A tryptophan on one of the target's helices is the landmark of this site, sharing the surface with leucines and isoleucines, several acidic residues and exposed stretches of backbone. The target is fatty acid-binding protein 1-like isoform X1 from butterflies (Papilionoidea), and our design is a 70-residue minibinder.

Target sequence: MSSFLGISYSHDKDENFKEFLDNLGIPAEIAAAWLQSKPSPKLEKDGDTYIASTTDENGEKKELKFESGVEFEEEILPGITAKTVFTVEPEQAIQVQTFPDGRSITYKRQYKDKDLVVELTLSTWDGSATRYYKAE

Starting binder: QKPGLFEQIVEYFEDDPEAFLEYIEKLREDIETGKSSISYSMLNRFQNKLLLKWLERKYEELVKKKKENQ

In silico complex, binder last:
Amino acid sequence: MSSFLGISYSHDKDENFKEFLDNLGIPAEIAAAWLQSKPSPKLEKDGDTYIASTTDENGEKKELKFESGVEFEEEILPGITAKTVFTVEPEQAIQVQTFPDGRSITYKRQYKDKDLVVELTLSTWDGSATRYYKAE
Amino acid sequence: QKPGLFEQIVEYFEDDPEAFLEYIEKLREDIETGKSSISYSMLNRFQNKLLLKWLERKYEELVKKKKENQ
């Protein structure tokens, strides 16, 4: 059983996250709001099904249910779905979202001690961003 | 270069402003009822409100452009 399952994490700091959002092509006002958002992620397991959730500062919760390594459709924006593969390993979880236009976002989550470190990359950008979290 | 993901929404509706308005109204309802926070994984409720305002501006621009080209 992986030690990170069922643990909520709180946002600590970011590196290069504004550059990631700029390269994703997010309108400036939405990107600014995203930079201020600090959702708390949690990953849980129920049998063979994983539940990735985030809880915002108002208590609103989002959930994704998936089987590790099995492609599913993820509605990311109204009317837009990504094809997503979310693979859970003993000390990491890797999520790849592929958009209808073929571009992709990769989230590499590394769990160590009380830290969660998430590296974000884009298929169309040669840089990377990092979001840092601590176990609550 | 391909347009950004959000600009692609606008391009999809360029020839059908009535459908664009329906899309905008659906998003408004989803925000008001809280469904946008549950159903749409990329943005939270506040960020979806900003998307709504951005889409409304794009709709107004589209309608104005079509009237000028009549």

Every structure here is computed, and every verdict on binding is a prediction from a modelled interface, not a measurement. Mutations are always in the binder, and each round starts from the template, the best design so far.

## Round 1

Problem: Binder Lys2 hydrogen-bonds to the target's Asp101 backbone, Ser37 to its Glu60, and Phe46 rests on its Ala33. Is the p.Lys2Arg, p.Ser37Ala, p.Phe46Arg variant a stronger binder than the template?

Solution: No, it is predicted to be equivalent, so the template stays. Arg2 adds a salt bridge to Asp101 but approaches the target's positive Arg103. Ala37 loses the hydrogen bond and Arg46 finds no lasting partner, so gains and losses may cancel.

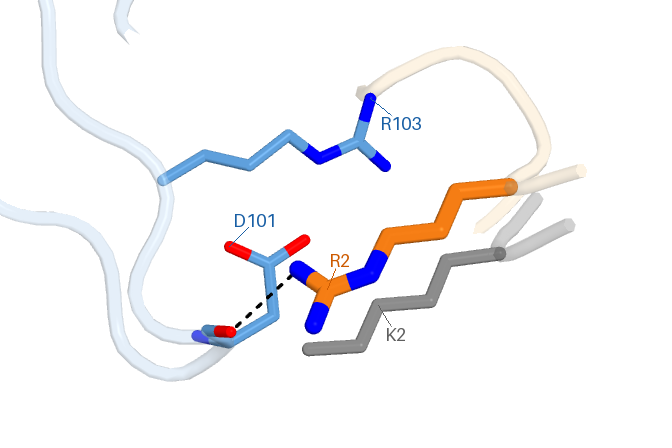
p.Lys2Arg beside target Asp101 and Arg103, with the old side chain gray, the new one orange and target residues blue. The close-ups each come from a single predicted structure, whose polar contacts are dashed; the text follows the consensus of the predictions, so the two can differ.

## Round 2

Problem: Binder Glu7 grazes target Gly25, Gln8 hydrogen-bonds to target Asp101, and Arg45 forms a salt bridge with target Glu60. What's the verdict on p.Glu7His, p.Gln8Tyr and p.Arg45Tyr?

Solution: Unfavourable, with much weaker predicted binding. His7 and Tyr8 keep the old partners, but Tyr45 hardly reaches Glu60 and the binder shifts. The lost charge pair is a plausible cause, though not tested alone.

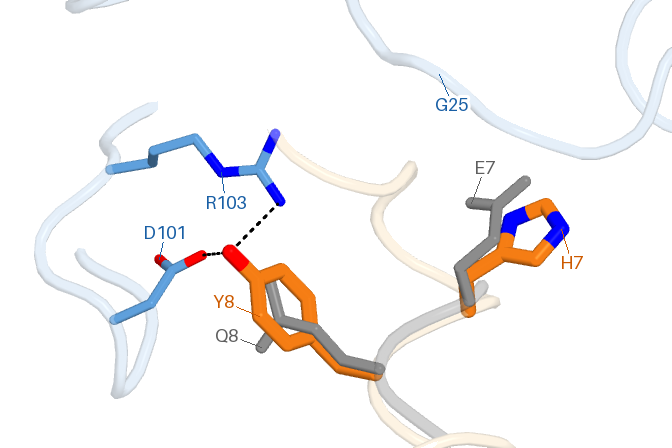
p.Gln8Tyr and p.Glu7His with target Gly25, Asp101 and Arg103.

## Round 3

Problem: Leu43, in the binder's loop before helix 3, nestles against target Ile30, Trp34 and Leu77. Suppose we are considering ordering p.Leu43Tyr: does it bind better or worse?

Solution: Worse; predicted binding drops. Tyr43 leaves that hydrophobic patch for target Glu60 and Lys62, suggesting that a larger, polar-tipped ring fits the patch poorly.

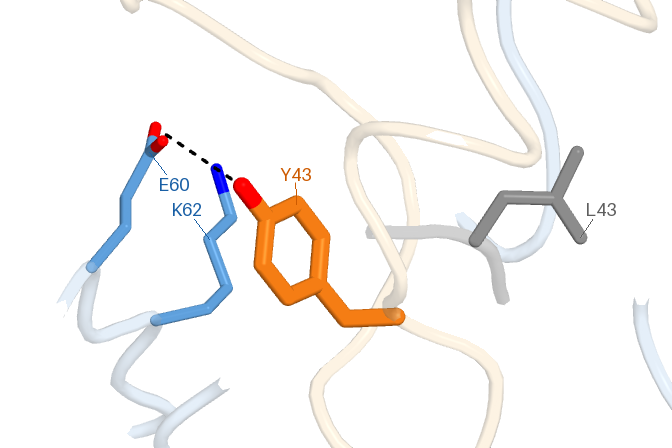
p.Leu43Tyr with target Glu60 and Lys62.

## Round 4

Problem: Next door, binder Met42 contacts target Trp34, Ile76 and Leu77, and shares a backbone hydrogen bond with Ile76. Is p.Met42Pro enhancing, neutral or detrimental?

Solution: Strongly detrimental to computed affinity. Pro42 retains only Trp34, and the binder repositions. Proline lacks both an amide hydrogen and methionine's reach, which probably costs the backbone bond and the packing.

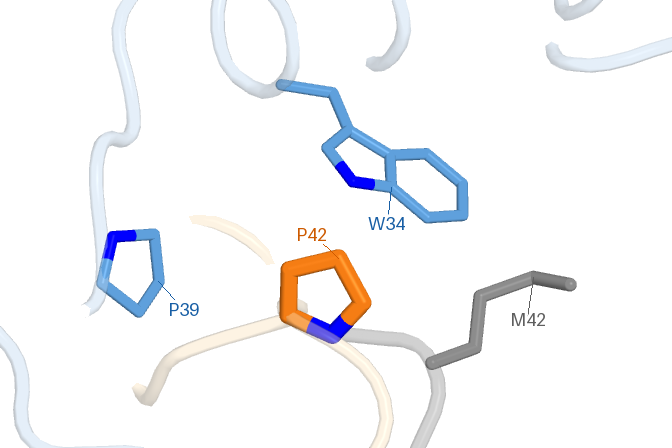
p.Met42Pro with target Trp34 and Pro39.

## Round 5

Problem: Binder Ile9 contacts target Ile80, Ser39 skims target Glu75, and Leu50 lies on target Ile30. What do p.Ile9Val, p.Ser39Glu and p.Leu50Phe do to the interaction?

Solution: They loosen it in the model. Val9 moves to target Leu77 and Pro78, Phe50 moves to target Ala33, and Glu39 stays peripheral. Binder Met42 loses its backbone bond, so altered packing may unsettle the loop, though no single mutation can be blamed.

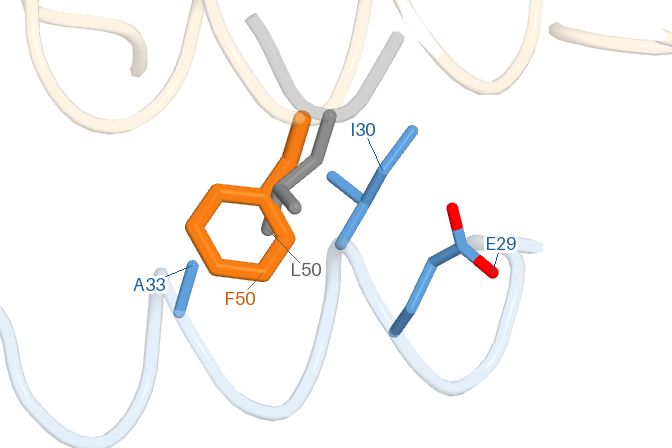
p.Leu50Phe with target Glu29, Ile30 and Ala33.

## Round 6

Problem: Tyr23, on binder helix 2, leans on target Pro78 and hydrogen-bonds to its backbone. Is p.Tyr23Glu a stronger binder?

Solution: No, the prediction is equivalent, and the template stands. Glu23 still touches Pro78, but loses the bond and approaches the target's like-charged Glu75. New contacts from binder Ile9 and Tyr12 may compensate.

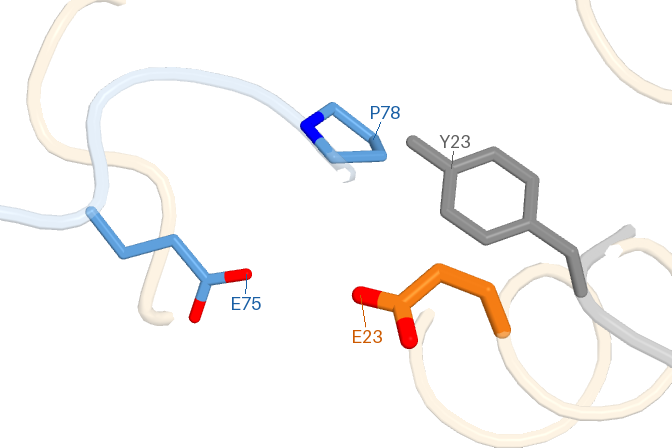
p.Tyr23Glu with target Glu75 and Pro78.

## Round 7

Problem: Recall that binder Tyr23 meets the target's Pro78, Leu43 its Trp34 patch, and Arg45 its Glu60. What's the verdict on p.Tyr23Gln, p.Leu43Arg and p.Arg45Pro?

Solution: Unfavourable, with far weaker modelled binding. Gln23 keeps Pro78, but Arg43 turns to pair with target Asp56, Pro45 disengages, and the pose changes. The new salt bridge apparently cannot repay the combined losses, and proline may also disturb helix 3.

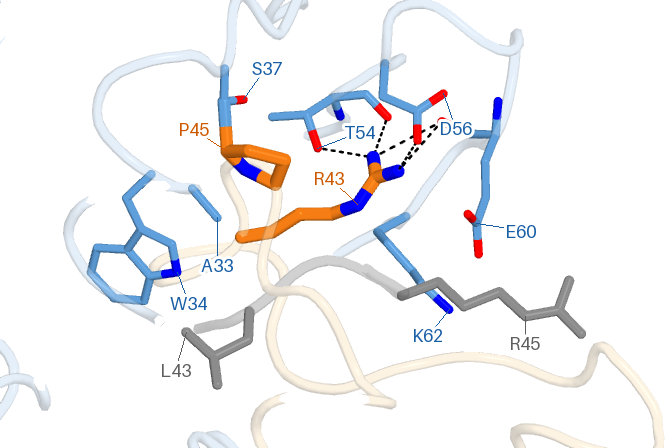
p.Leu43Arg and p.Arg45Pro with target residues including Trp34, Thr54, Asp56 and Glu60.

## Round 8

Problem: Binder Lys2 bonds to the target's Asp101 backbone and Ser37 to its Glu60, while Leu5 only brushes its Leu77, Ile80 and Arg103. If we order p.Lys2Pro, p.Leu5Phe and p.Ser37Lys together, is binding better or worse?

Solution: Worse; expected binding falls. Phe5 reaches target Leu24, Phe99 and Ile105, but Pro2 and Lys37 forfeit the old hydrogen bonds. Those losses may outweigh the added packing, although the effects cannot be separated.

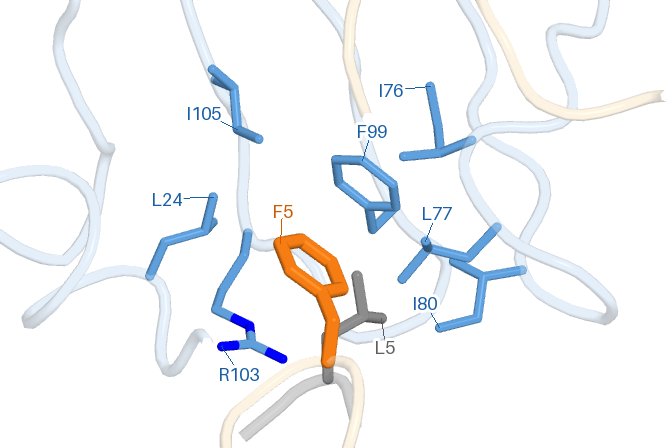
p.Leu5Phe with target residues including Leu24, Phe99 and Ile105.

## Round 9

Problem: Binder Lys2 bonds to target Asp101, the Pro3 backbone to target Arg103, and Ser41 to target Glu74 and Glu75. How would you classify p.Lys2Arg, p.Pro3Trp and p.Ser41Thr: enhancing, neutral or detrimental?

Solution: Enhancing, by prediction, and all three enter the template. Trp3 settles against target Leu24, Phe99, Arg103, Ser104, Ile105 and Leu122, with a backbone bond to Asn23. Thr41 adds a backbone bond to target Ile76, and Arg2 moves to target Gly25. Covering nonpolar surface with the broad indole ring plausibly helps, but this round alone cannot assign credit.

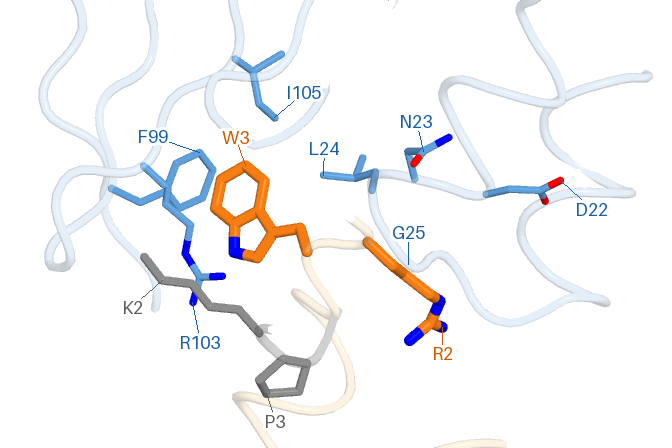
p.Pro3Trp and p.Lys2Arg with target residues including Leu24, Gly25, Phe99 and Ile105.

## Round 10

Problem: Binder Gly4 bonds to the target's Leu24 backbone, Ser39 skims its Glu75, and Arg57 pairs with its Glu29. What do p.Gly4Trp, p.Ser39Lys and p.Arg57Asn do to the interaction?

Solution: Nothing notable; the modelled interaction holds, and none is kept. Trp4 and Lys39 make only glancing contact, and Asn57 loses the salt bridge, which therefore seems dispensable here.

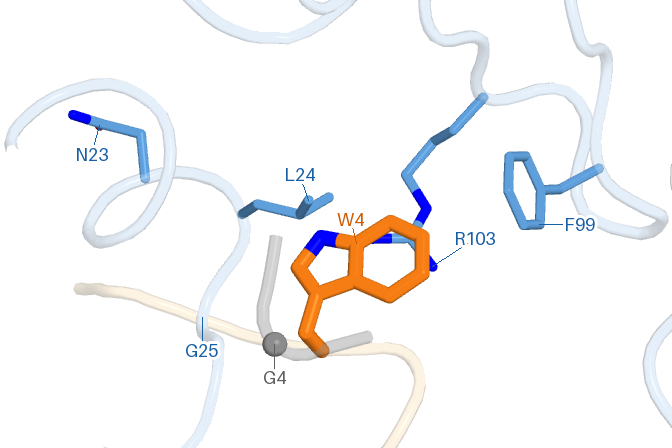
p.Gly4Trp with target residues including Asn23, Leu24 and Gly25.

## Round 11

Problem: Phe46, on binder helix 3, rests on target Ala33. Does p.Phe46Arg alone make a stronger binder?

Solution: No, computed binding is equivalent, and Phe46 stays. Arg46 merely grazes target Ala33, Gln36 and Glu57, so the ring's contact probably contributes little.

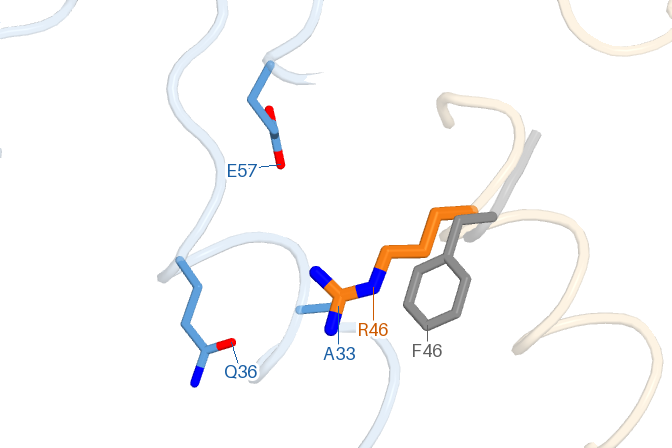
p.Phe46Arg with target Ala33, Gln36 and Glu57.

## Round 12

Problem: Binder Leu43 still sits among target Ile30, Trp34 and Leu77. What's the verdict on p.Leu43Trp?

Solution: Unfavourable, with weaker predicted binding. Trp43 keeps Trp34 and reaches target Ile26, but loses Ile30 and Leu77 as the binder shifts. Shape seems to matter here as well as hydrophobicity.

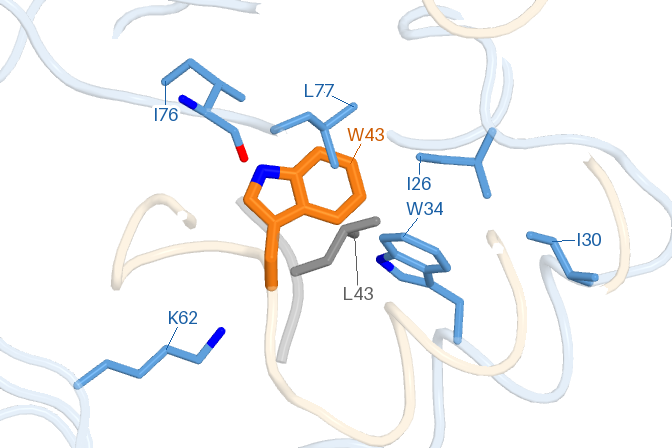
p.Leu43Trp with target residues including Ile26, Ile30, Trp34 and Leu77.

## Round 13

Problem: Binder Trp3 covers the target's Phe99 patch, Phe6 meets its Ile26, Pro27, Ile30 and Leu77, and Met42 spans its Trp34, Ile76 and Leu77. Before ordering, should we expect p.Trp3Pro, p.Phe6Met and p.Met42Ser to give better or worse binding?

Solution: Worse; modelled binding drops. Met6 keeps the same partners, but Pro3 leaves the patch and Ser42 holds only Ile76. Lost hydrophobic packing at either position could be responsible.

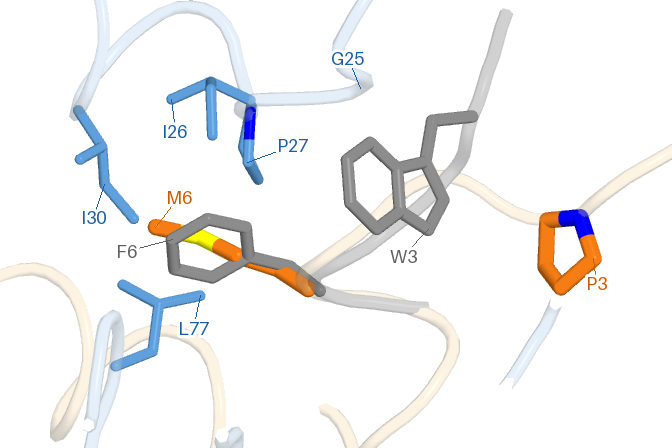
p.Trp3Pro and p.Phe6Met with target Gly25, Ile26, Pro27, Ile30 and Leu77.

## Round 14

Problem: Phe6, on binder helix 1, lies against target Ile26, Pro27, Ile30 and Leu77. Is p.Phe6Met by itself enhancing, neutral or detrimental?

Solution: Enhancing for predicted affinity, so it joins the template. Met6 preserves that packing and adds a backbone bond to target Gly25. Binder Arg2 and Gln8 also gain hydrogen bonds, to target Asp22 and Arg103 respectively. Flexible methionine may let this segment seat better, a benefit apparently masked by its companions in round 13.

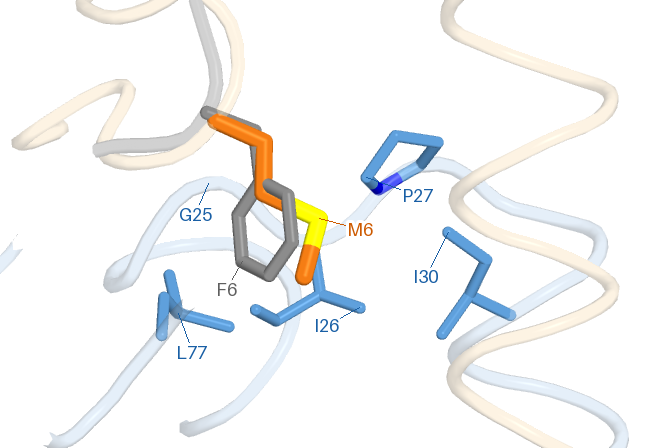
p.Phe6Met with target Gly25, Ile26, Pro27, Ile30 and Leu77.

## Round 15

Problem: Binder Arg2 contacts the target's Asp22 and Asn23, Leu27 its Pro78, and Leu43 its Trp34 and Leu77. What do p.Arg2Ala, p.Leu27Glu and p.Leu43His do to the interaction?

Solution: They are predicted to loosen it greatly. Ala2 loses the Asp22 bond, Glu27 detaches, and His43 swings toward target Thr54 and Lys62 in an altered pose. This fits a preference for leucine at 43, though the other mutations may share the blame.

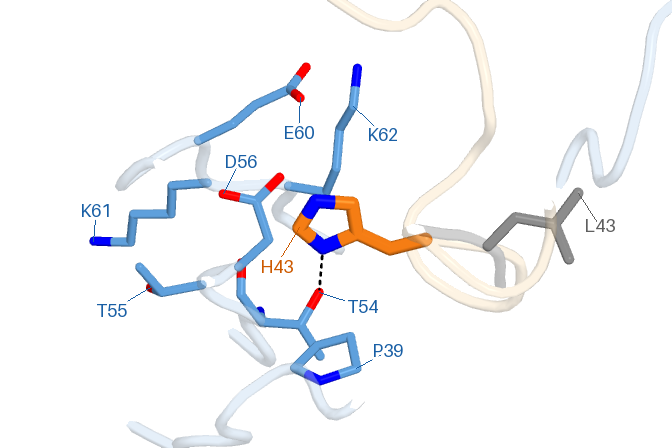
p.Leu43His with target residues including Thr54, Asp56 and Lys62.

## Round 16

Problem: Trp3, in the binder's N-terminal loop, covers target Leu24, Phe99, Ile105 and Leu122. Is p.Trp3Thr a stronger binder?

Solution: No, it is predicted to be far weaker. Thr3 keeps only its backbone bond to target Arg103, and binder Arg2 and Gly4 lose hydrogen bonds too. The indole appears to anchor the whole segment.

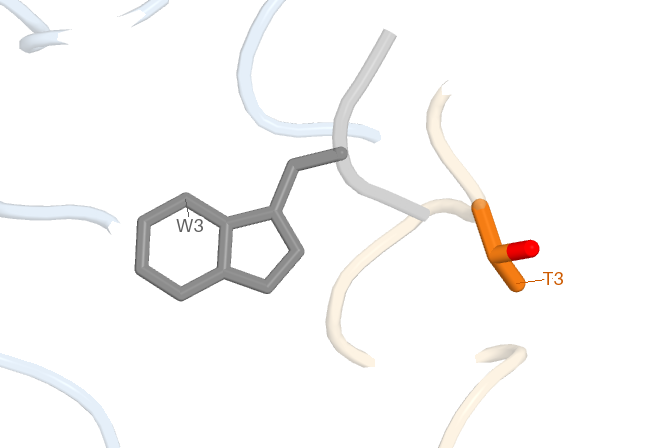
p.Trp3Thr, with no target residue close enough to draw.

## Round 17

Problem: Binder Trp3 occupies that same patch and bonds to the target's Asn23 backbone. What's the verdict on p.Trp3Pro, which restores the starting residue?

Solution: Unfavourable, with weaker computed binding. Pro3 likewise retains only the bond to target Arg103, supporting a real contribution from tryptophan in round 9. The contacts do not clearly explain why proline costs less than threonine.

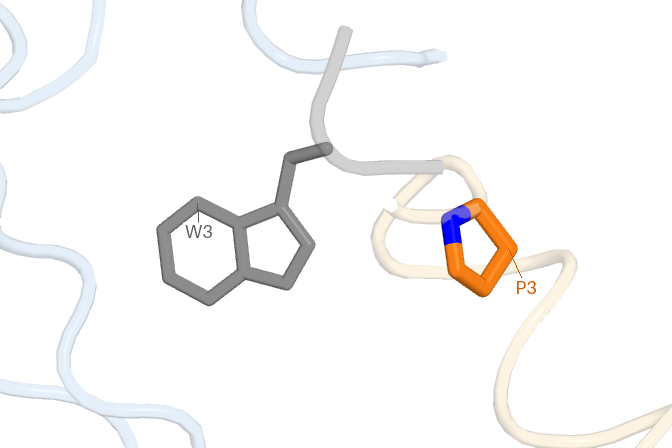
p.Trp3Pro, with no target residue near enough to show.

## What the target wants

The best design is the round 14 template, carrying p.Lys2Arg, p.Pro3Trp, p.Phe6Met and p.Ser41Thr. Its interface is confidently modelled, and it is predicted to bind far better than the start.

Final binder: QRWGLMEQIVEYFEDDPEAFLEYIEKLREDIETGKSSISYTMLNRFQNKLLLKWLERKYEELVKKKKENQ

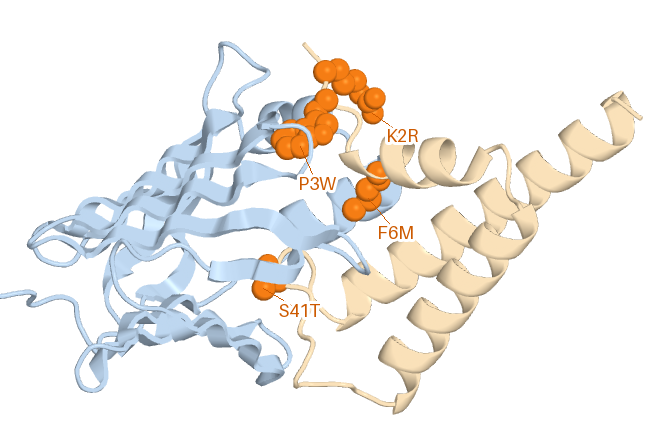
The final complex, with the target pale blue, the binder pale orange and side chains that differ from the start as orange spheres.

The predictions favour two hydrophobic anchors, each supported by backbone hydrogen bonds. Near the binder's N-terminus, they favour tryptophan at 3, covering target Leu24, Phe99 and Ile105, and methionine over phenylalanine at 6. In the loop before helix 3, they favour long, nonpolar Met42 and compact, aliphatic Leu43 against target Trp34 and Leu77, with positions 41 and 42 bonded to the target's strand at Glu75 and Ile76. Binder Arg2 and Thr41 are carried along without individual tests.

Binder positions 23 and 46 tolerate the single substitutions tried, whereas Arg45 is replaced only in combinations, both predicted to be far weaker. The predictions argue against small residues at 3, proline at 42, and aromatic or charged residues at 43, even when these offer new polar contacts.